Designing a minibinder against a phage protein

The target was a phage protein with this sequence: MALEITKTTRLVGNLKIGDEVVKQYTVDVDEHGVSTVSEFLYHSELYAEHRHEMRNQEKLFRDKRYELEDAVLAEIESNKKEQ

The starting minibinder was: GKVSLEFELQFEVDDEEDDEEIAKRFLLLYQILKDLKSSPSSKFSAEFGKKMAEKYEENGGRFTEEDLKEFKERASQYFSYPSHSLFLSFSSSD

Here is the predicted structure of the unmutated complex.
């Protein structure tokens, strides 16, 4: 019998105006490099008032999520090679 | 004001788990975010991440036992019960 310990990596993106968090993204990446994304909108009007800028920052978050997924996949492949 | 995106990284750390694996995951997350500006409140993590990246490269893609001991000591400053989380805080540029 083997004890299985699940390790996850969580990336949190806080979409802000000043110190105010307008929308939060949470990405959990599992040991297979598969991500689950969740979102929580705190301030709909602030988002709408700054939609273009908000969308630009959301693209940055998505790009960083992909970089994370790729890095996890590369780590998995490196570990297989060393075995 | 100005719209920004603040990144925070979390992962669970078991006190009895493989220190090298945890250090590699921290380094991986640092590498993804290092091109962003770090806030003063995250200065320790950004500077430490740079140091770890340099040591990892100097040692041919691994950490020595001394490096792992330093990582564990530093990481424990950010642990909070019941979940051990390490936070890196970076902000998008303009």
């Amino acid at each position: 019998m083997a004890l299985e310990i699940t390790k996850t990596t969580r990336l949190v993106g806080n979409l802000k105006i000043g110190d105010e968090v307008v929308k939060q993204y949470t990405v959990d990446v599992d040991e297979h490099g598969v991500s689950t994304v969740s979102e929580f909108l705190y301030h709909s009007e602030l988002y709408a008032e700054h939609r273009h800028e908000m969308r630009n920052q959301e693209k940055l978050f998505r790009d960083k999520r992909y970089e994370l997924e790729d890095a996890v996949l590369a780590e998995i492949e490196s570990n297989k090679k060393e075995q | 004001g100005k719209v920004s995106l603040e990144f925070e990284l979390q992962f669970e750390v078991d006190d009895e788990e493989d220190d090298e694996e945890i250090a590699k995951r921290f380094l991986l997350l640092y590498q993804i975010l290092k091109d962003l500006k770090s806030s003063p409140s995250s200065k320790f993590s950004a500077e430490f991440g740079k140091k770890m990246a340099e040591k990892y490269e100097e040692n041919g893609g691994r950490f020595t036992e001394e490096d792992l001991k330093e990582f564990k000591e530093r990481a424990s400053q950010y642990f909070s019960y019941p979940s051990h989380s390490l936070f890196l805080s970076f902000s998008s540029s303009d």

All structures and binding outcomes here were predicted by computer, not measured.

The first design made the change V3M in the binder's first strand, where valine rested against target helix residues H50, E53 and M54. In the modelled complex, it bound about as favorably as the start, which remained the incumbent. Methionine also reached target I17 and Q57, but hydrogen bonds to target N14 were lost elsewhere, perhaps cancelling any gain.

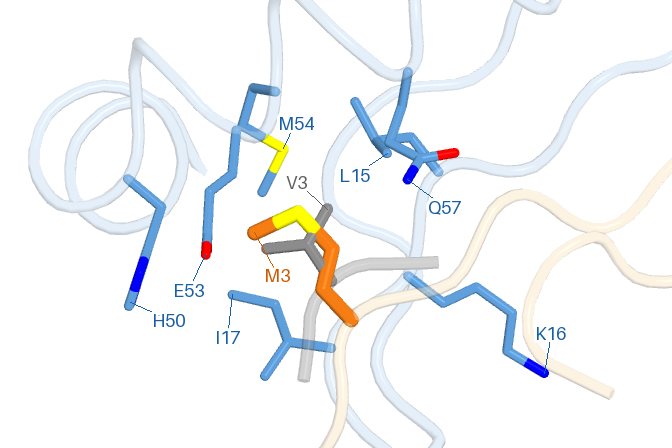
V3M, with the old side chain in gray, the new one in orange and target residues, including H50, E53 and M54, in blue. In every panel, a dashed line is a polar contact in that particular model; only those that persist from model to model count as bonds in the text.

E12R reversed a charge farther along that strand, where glutamate grazed target T8. It was a probable wash. Arginine hydrogen-bonded to the backbone of target T6, to no evident benefit.

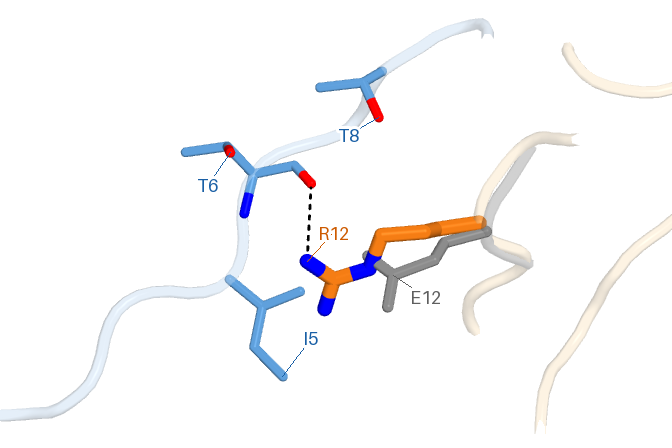
E12R beside target I5, T6 and T8.

V3H again replaced the valine lying against target H50, E53 and M54. It appeared highly detrimental to predicted binding, and the binder could not be placed with confidence. Since methionine was tolerated, histidine's polarity or rigid ring was a likelier problem than size alone.

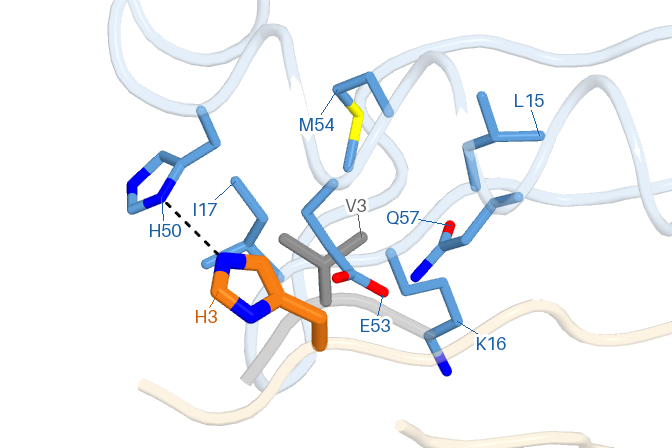
V3H with target I17, H50, E53 and M54.

K2I changed a binder loop lysine that only brushed target K16, I17 and G18. Predicted affinity was essentially unchanged, so the start stayed the incumbent. Isoleucine met target H50 and made a backbone hydrogen bond to target E53, apparently adding little.

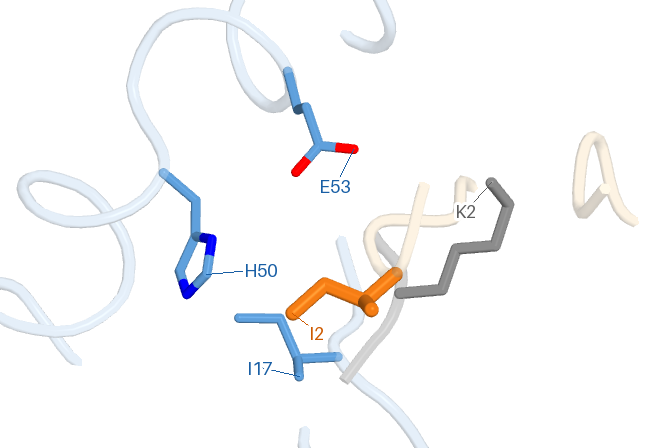
K2I near target I17, H50 and E53.

L5M altered a first-strand leucine that touched target G13, Q57, L60 and F61. Predicted affinity increased, and this design became the incumbent. Methionine gave up target L60 but added N14, L15 and Y25, plus a backbone hydrogen bond to Q57. Its flexible, unbranched chain probably fitted better between the target's strands and helix.

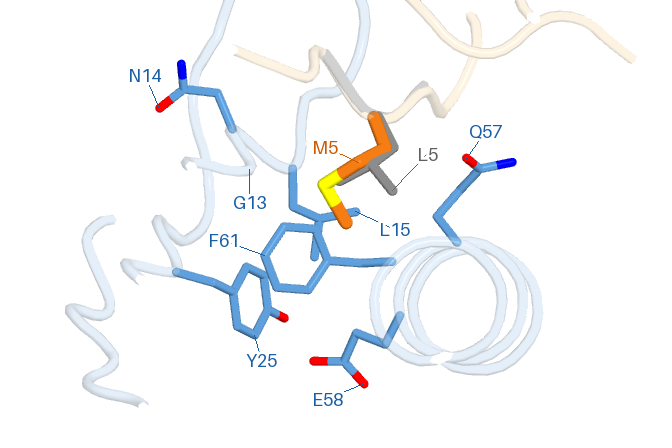
L5M among target G13, L15, Y25, Q57 and F61.

Q10G removed a first-strand side chain that lay against target R10, at a position also paired with R10 through the backbone. The complex was predicted to be more stable, and the change was carried forward with L5M. The backbone bond survived, while binder E12 gained packing and a salt bridge with R10. Removing glutamine may have made room for that charge pair.

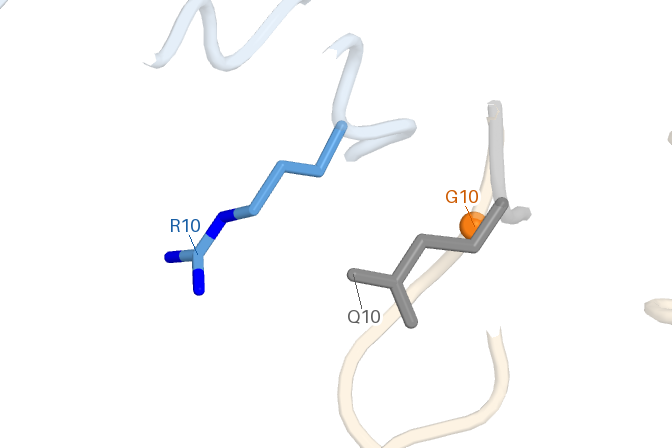
Q10G opposite target R10.

L29A shortened a leucine in the binder's first helix that made only glancing contact with target T9. In the model, it bound less favorably than the incumbent. Alanine had no consistent target contact, and binder L9 lost its packing on T9. The leucine may have supported the binder's own fold behind the interface.

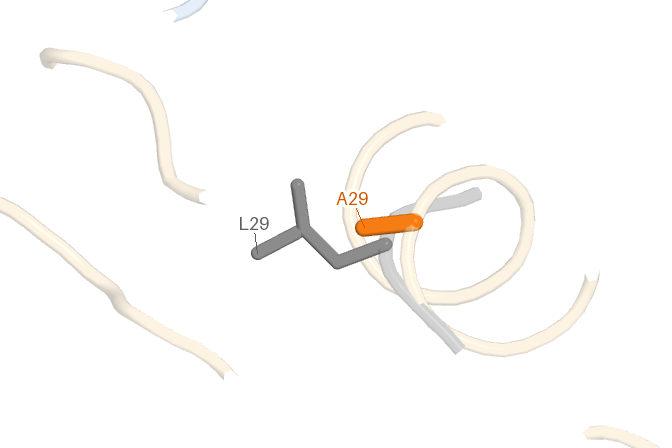
L29A, with the old binder laid onto the new pose.

L28E put an acid in the same helix, where leucine had nestled against target L3 and I5. The result was a probable impairment. Glutamate kept only the I5 contact, and its charge presumably suited this greasy patch poorly.

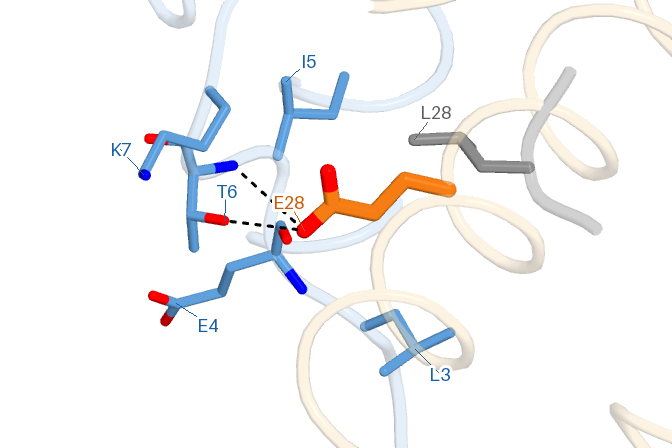
L28E alongside target L3, I5 and K7.

L36Y enlarged a first-helix leucine that leaned on target E67. It appeared severely detrimental to predicted binding. Tyrosine lay against target K64 instead, and packing was lost at binder E6, L9 and E12. The bulky ring may have disturbed how helix and strand sat together on the target.

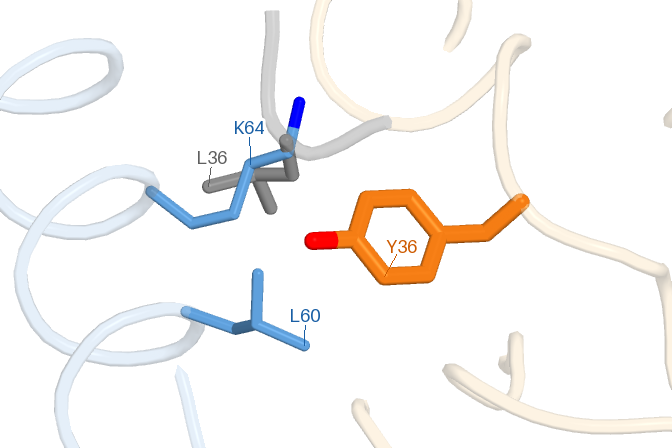
L36Y near target L60 and K64, with the old binder laid onto the new pose.

K2I was then tried on the L5M/Q10G incumbent, whose lysine shared a backbone hydrogen bond with target G18. Expected affinity was about the same, and the change was not kept. Isoleucine added contact with target I17 and preserved the bond, which needs no particular side chain.

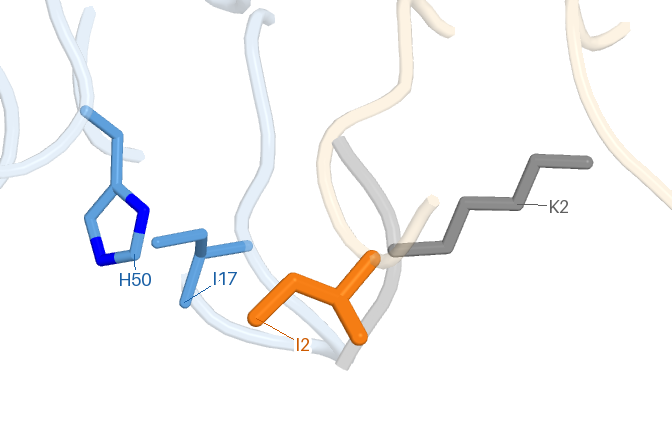
K2I beside target I17 and H50.

L36G stripped away the helix side chain that touched target E67. Predicted affinity decreased sharply. Glycine made no lasting target contact, and the salt bridge from binder E12 to target R10 disappeared. Glycine can loosen a helix, and together with the tyrosine result, this suggested a need for a medium-sized, helix-friendly side chain.

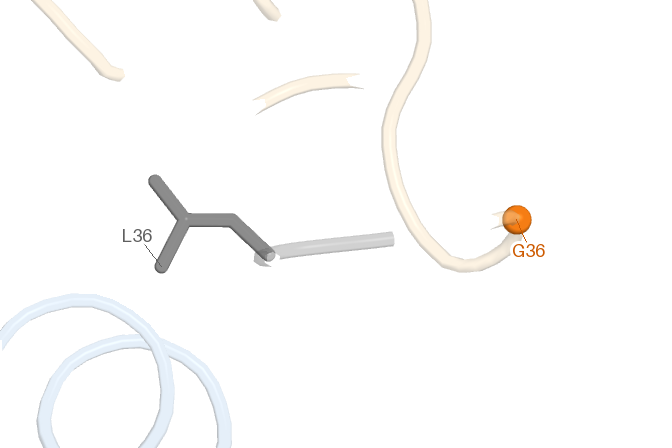
L36G, with the old binder superimposed on the new pose.

F7I replaced the first-strand phenylalanine that sat against target F61 and K64. The complex was expected to be less stable. Isoleucine held on to F61 but not K64, probably because it lacked the ring's reach and broad face.

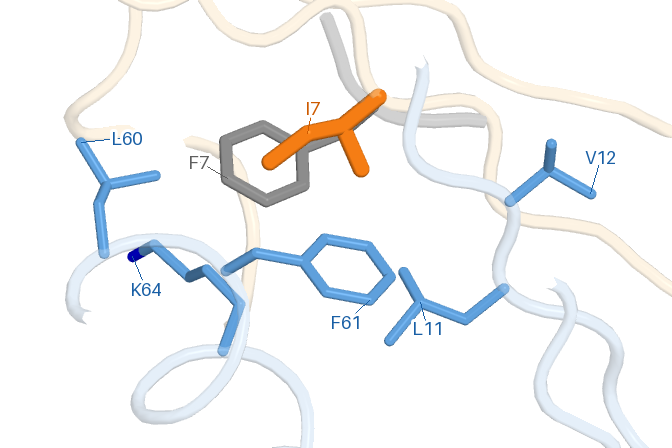
F7I with target L11, L60, F61 and K64.

F87I made the same swap in the binder's third strand, where the ring covered target R10 and V12. The modelled design bound less favorably than the incumbent. Isoleucine had no persistent contact with the target, suggesting that it was too short to span the gap.

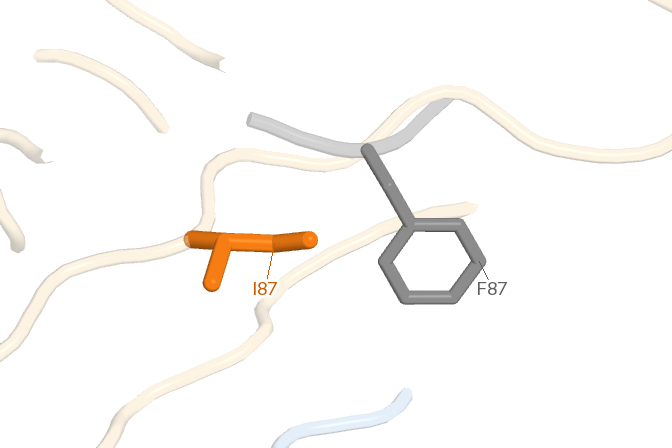
F87I, with the old binder overlaid on the new pose.

M5E put a charge in place of the first-strand methionine tucked among target G13, N14, L15, Y25, Q57 and F61. This was a probable impairment, and a large one. No reliable binding arrangement emerged, so there were no contacts to interpret, but burying an acid in a largely nonpolar pocket would be costly.

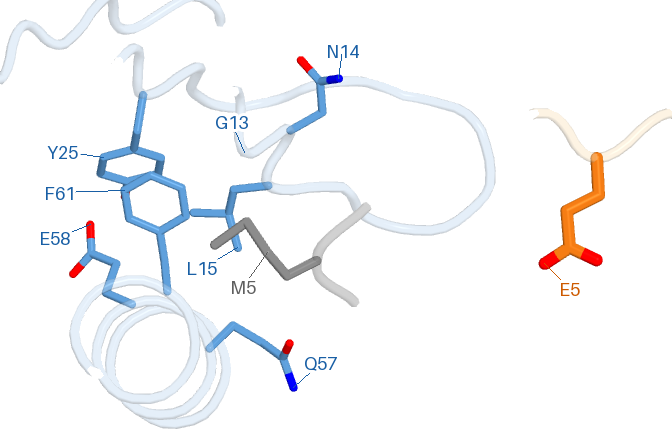
M5E laid onto the earlier design's pose, among target L15, Y25, Q57 and F61.

L9P changed a first-strand leucine in contact with target T9, L11 and L68. It appeared very harmful to predicted binding. The binder shifted, and proline only skimmed target R10 and L11. Proline lacks a backbone amide hydrogen and fits strands poorly, so it likely distorted the strand as well as giving up leucine's packing.

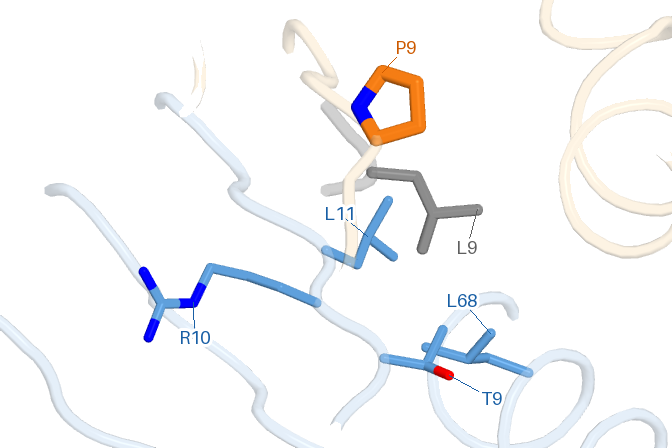
L9P with target T9, R10, L11 and L68.

F7N put a small polar residue where the binder's phenylalanine met target F61 and K64. Computed affinity was reduced. Asparagine made only faint contact with target V12, G13 and F61, which, like the isoleucine result, pointed to the value of a large aromatic group here.

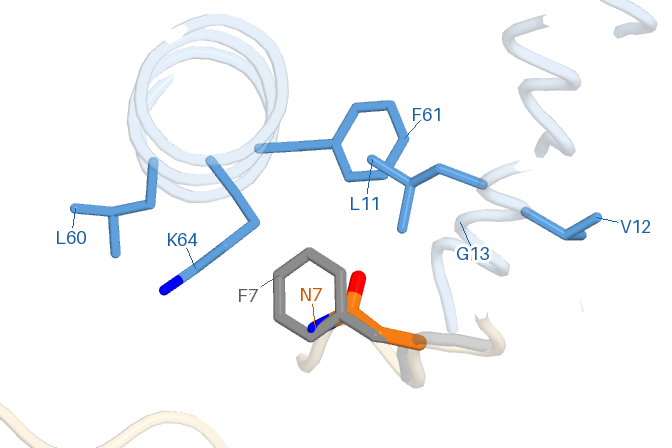
F7N near target V12, G13, F61 and K64.

E6D shortened a first-strand acid that paired with the backbone of target N14 and formed both packing and a salt bridge with target K16. Predicted affinity increased, making this design the incumbent. Aspartate kept the same interactions, so the contacts did not explain the gain.

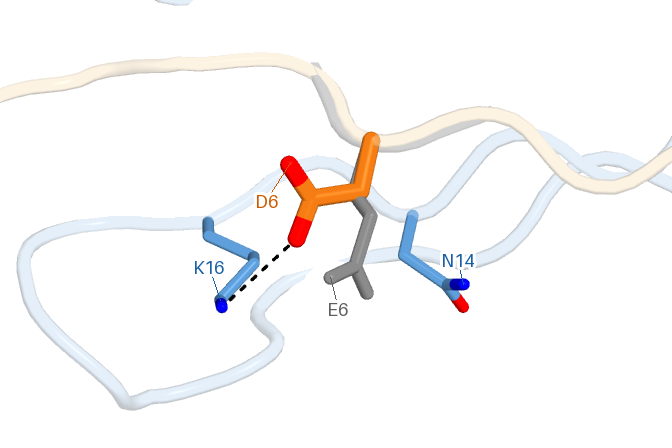
E6D opposite target N14 and K16.

L28R placed a positive charge at the helix position where leucine touched target L3 and I5. The complex was predicted to be less stable. Arginine left that patch for target E75, while binder K24 lost contact with target L3 and binder D14 lost its salt bridge to target K7. With both charges disfavored, leucine's nonpolar character was probably what mattered.

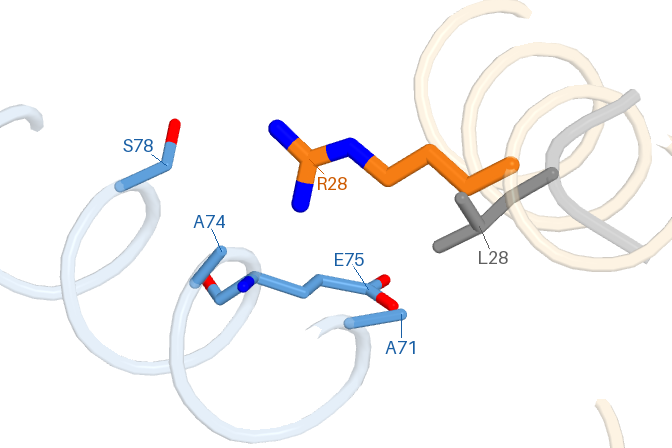
L28R near target A71 and E75, with the old binder laid onto the new pose.

The best design overall carried L5M/E6D/Q10G. It had a confidently modelled interface and was predicted to bind far better than the start. Its sequence was: GKVSMDFELGFEVDDEEDDEEIAKRFLLLYQILKDLKSSPSSKFSAEFGKKMAEKYEENGGRFTEEDLKEFKERASQYFSYPSHSLFLSFSSSD

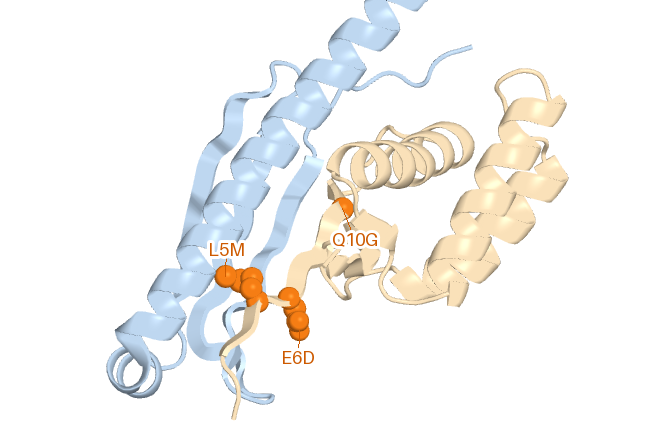
The whole final complex, with the target in pale blue, the binder in pale orange and the changed side chains as orange spheres.

For this target, the predictions favored a binder whose first strand and preceding loop paired backbone to backbone with the target from R10 to G18. Along that strand, they favored nonpolar side chains at the odd positions: valine or methionine at 3, methionine at 5 reaching target L15 and Y25, phenylalanine at 7 against target F61 and K64, and leucine at 9. On the other face, they preferred aspartate at 6 beside target K16, and glycine at 10, which may have let binder E12 pair with target R10. Binder positions 2 and 12 tolerated the changes tried, although 12 was varied only before that salt bridge formed.

Beyond the strand, the predictions favored keeping binder L28 on target L3 and I5, binder L36 on target E67, binder F87 over target R10 and V12, and binder L29 despite its slight contact. They argued against an acid at 5, either charge at 28, and smaller side chains at 7, 29 or 87, and strongly against histidine at 3, proline at 9, and tyrosine or glycine at 36.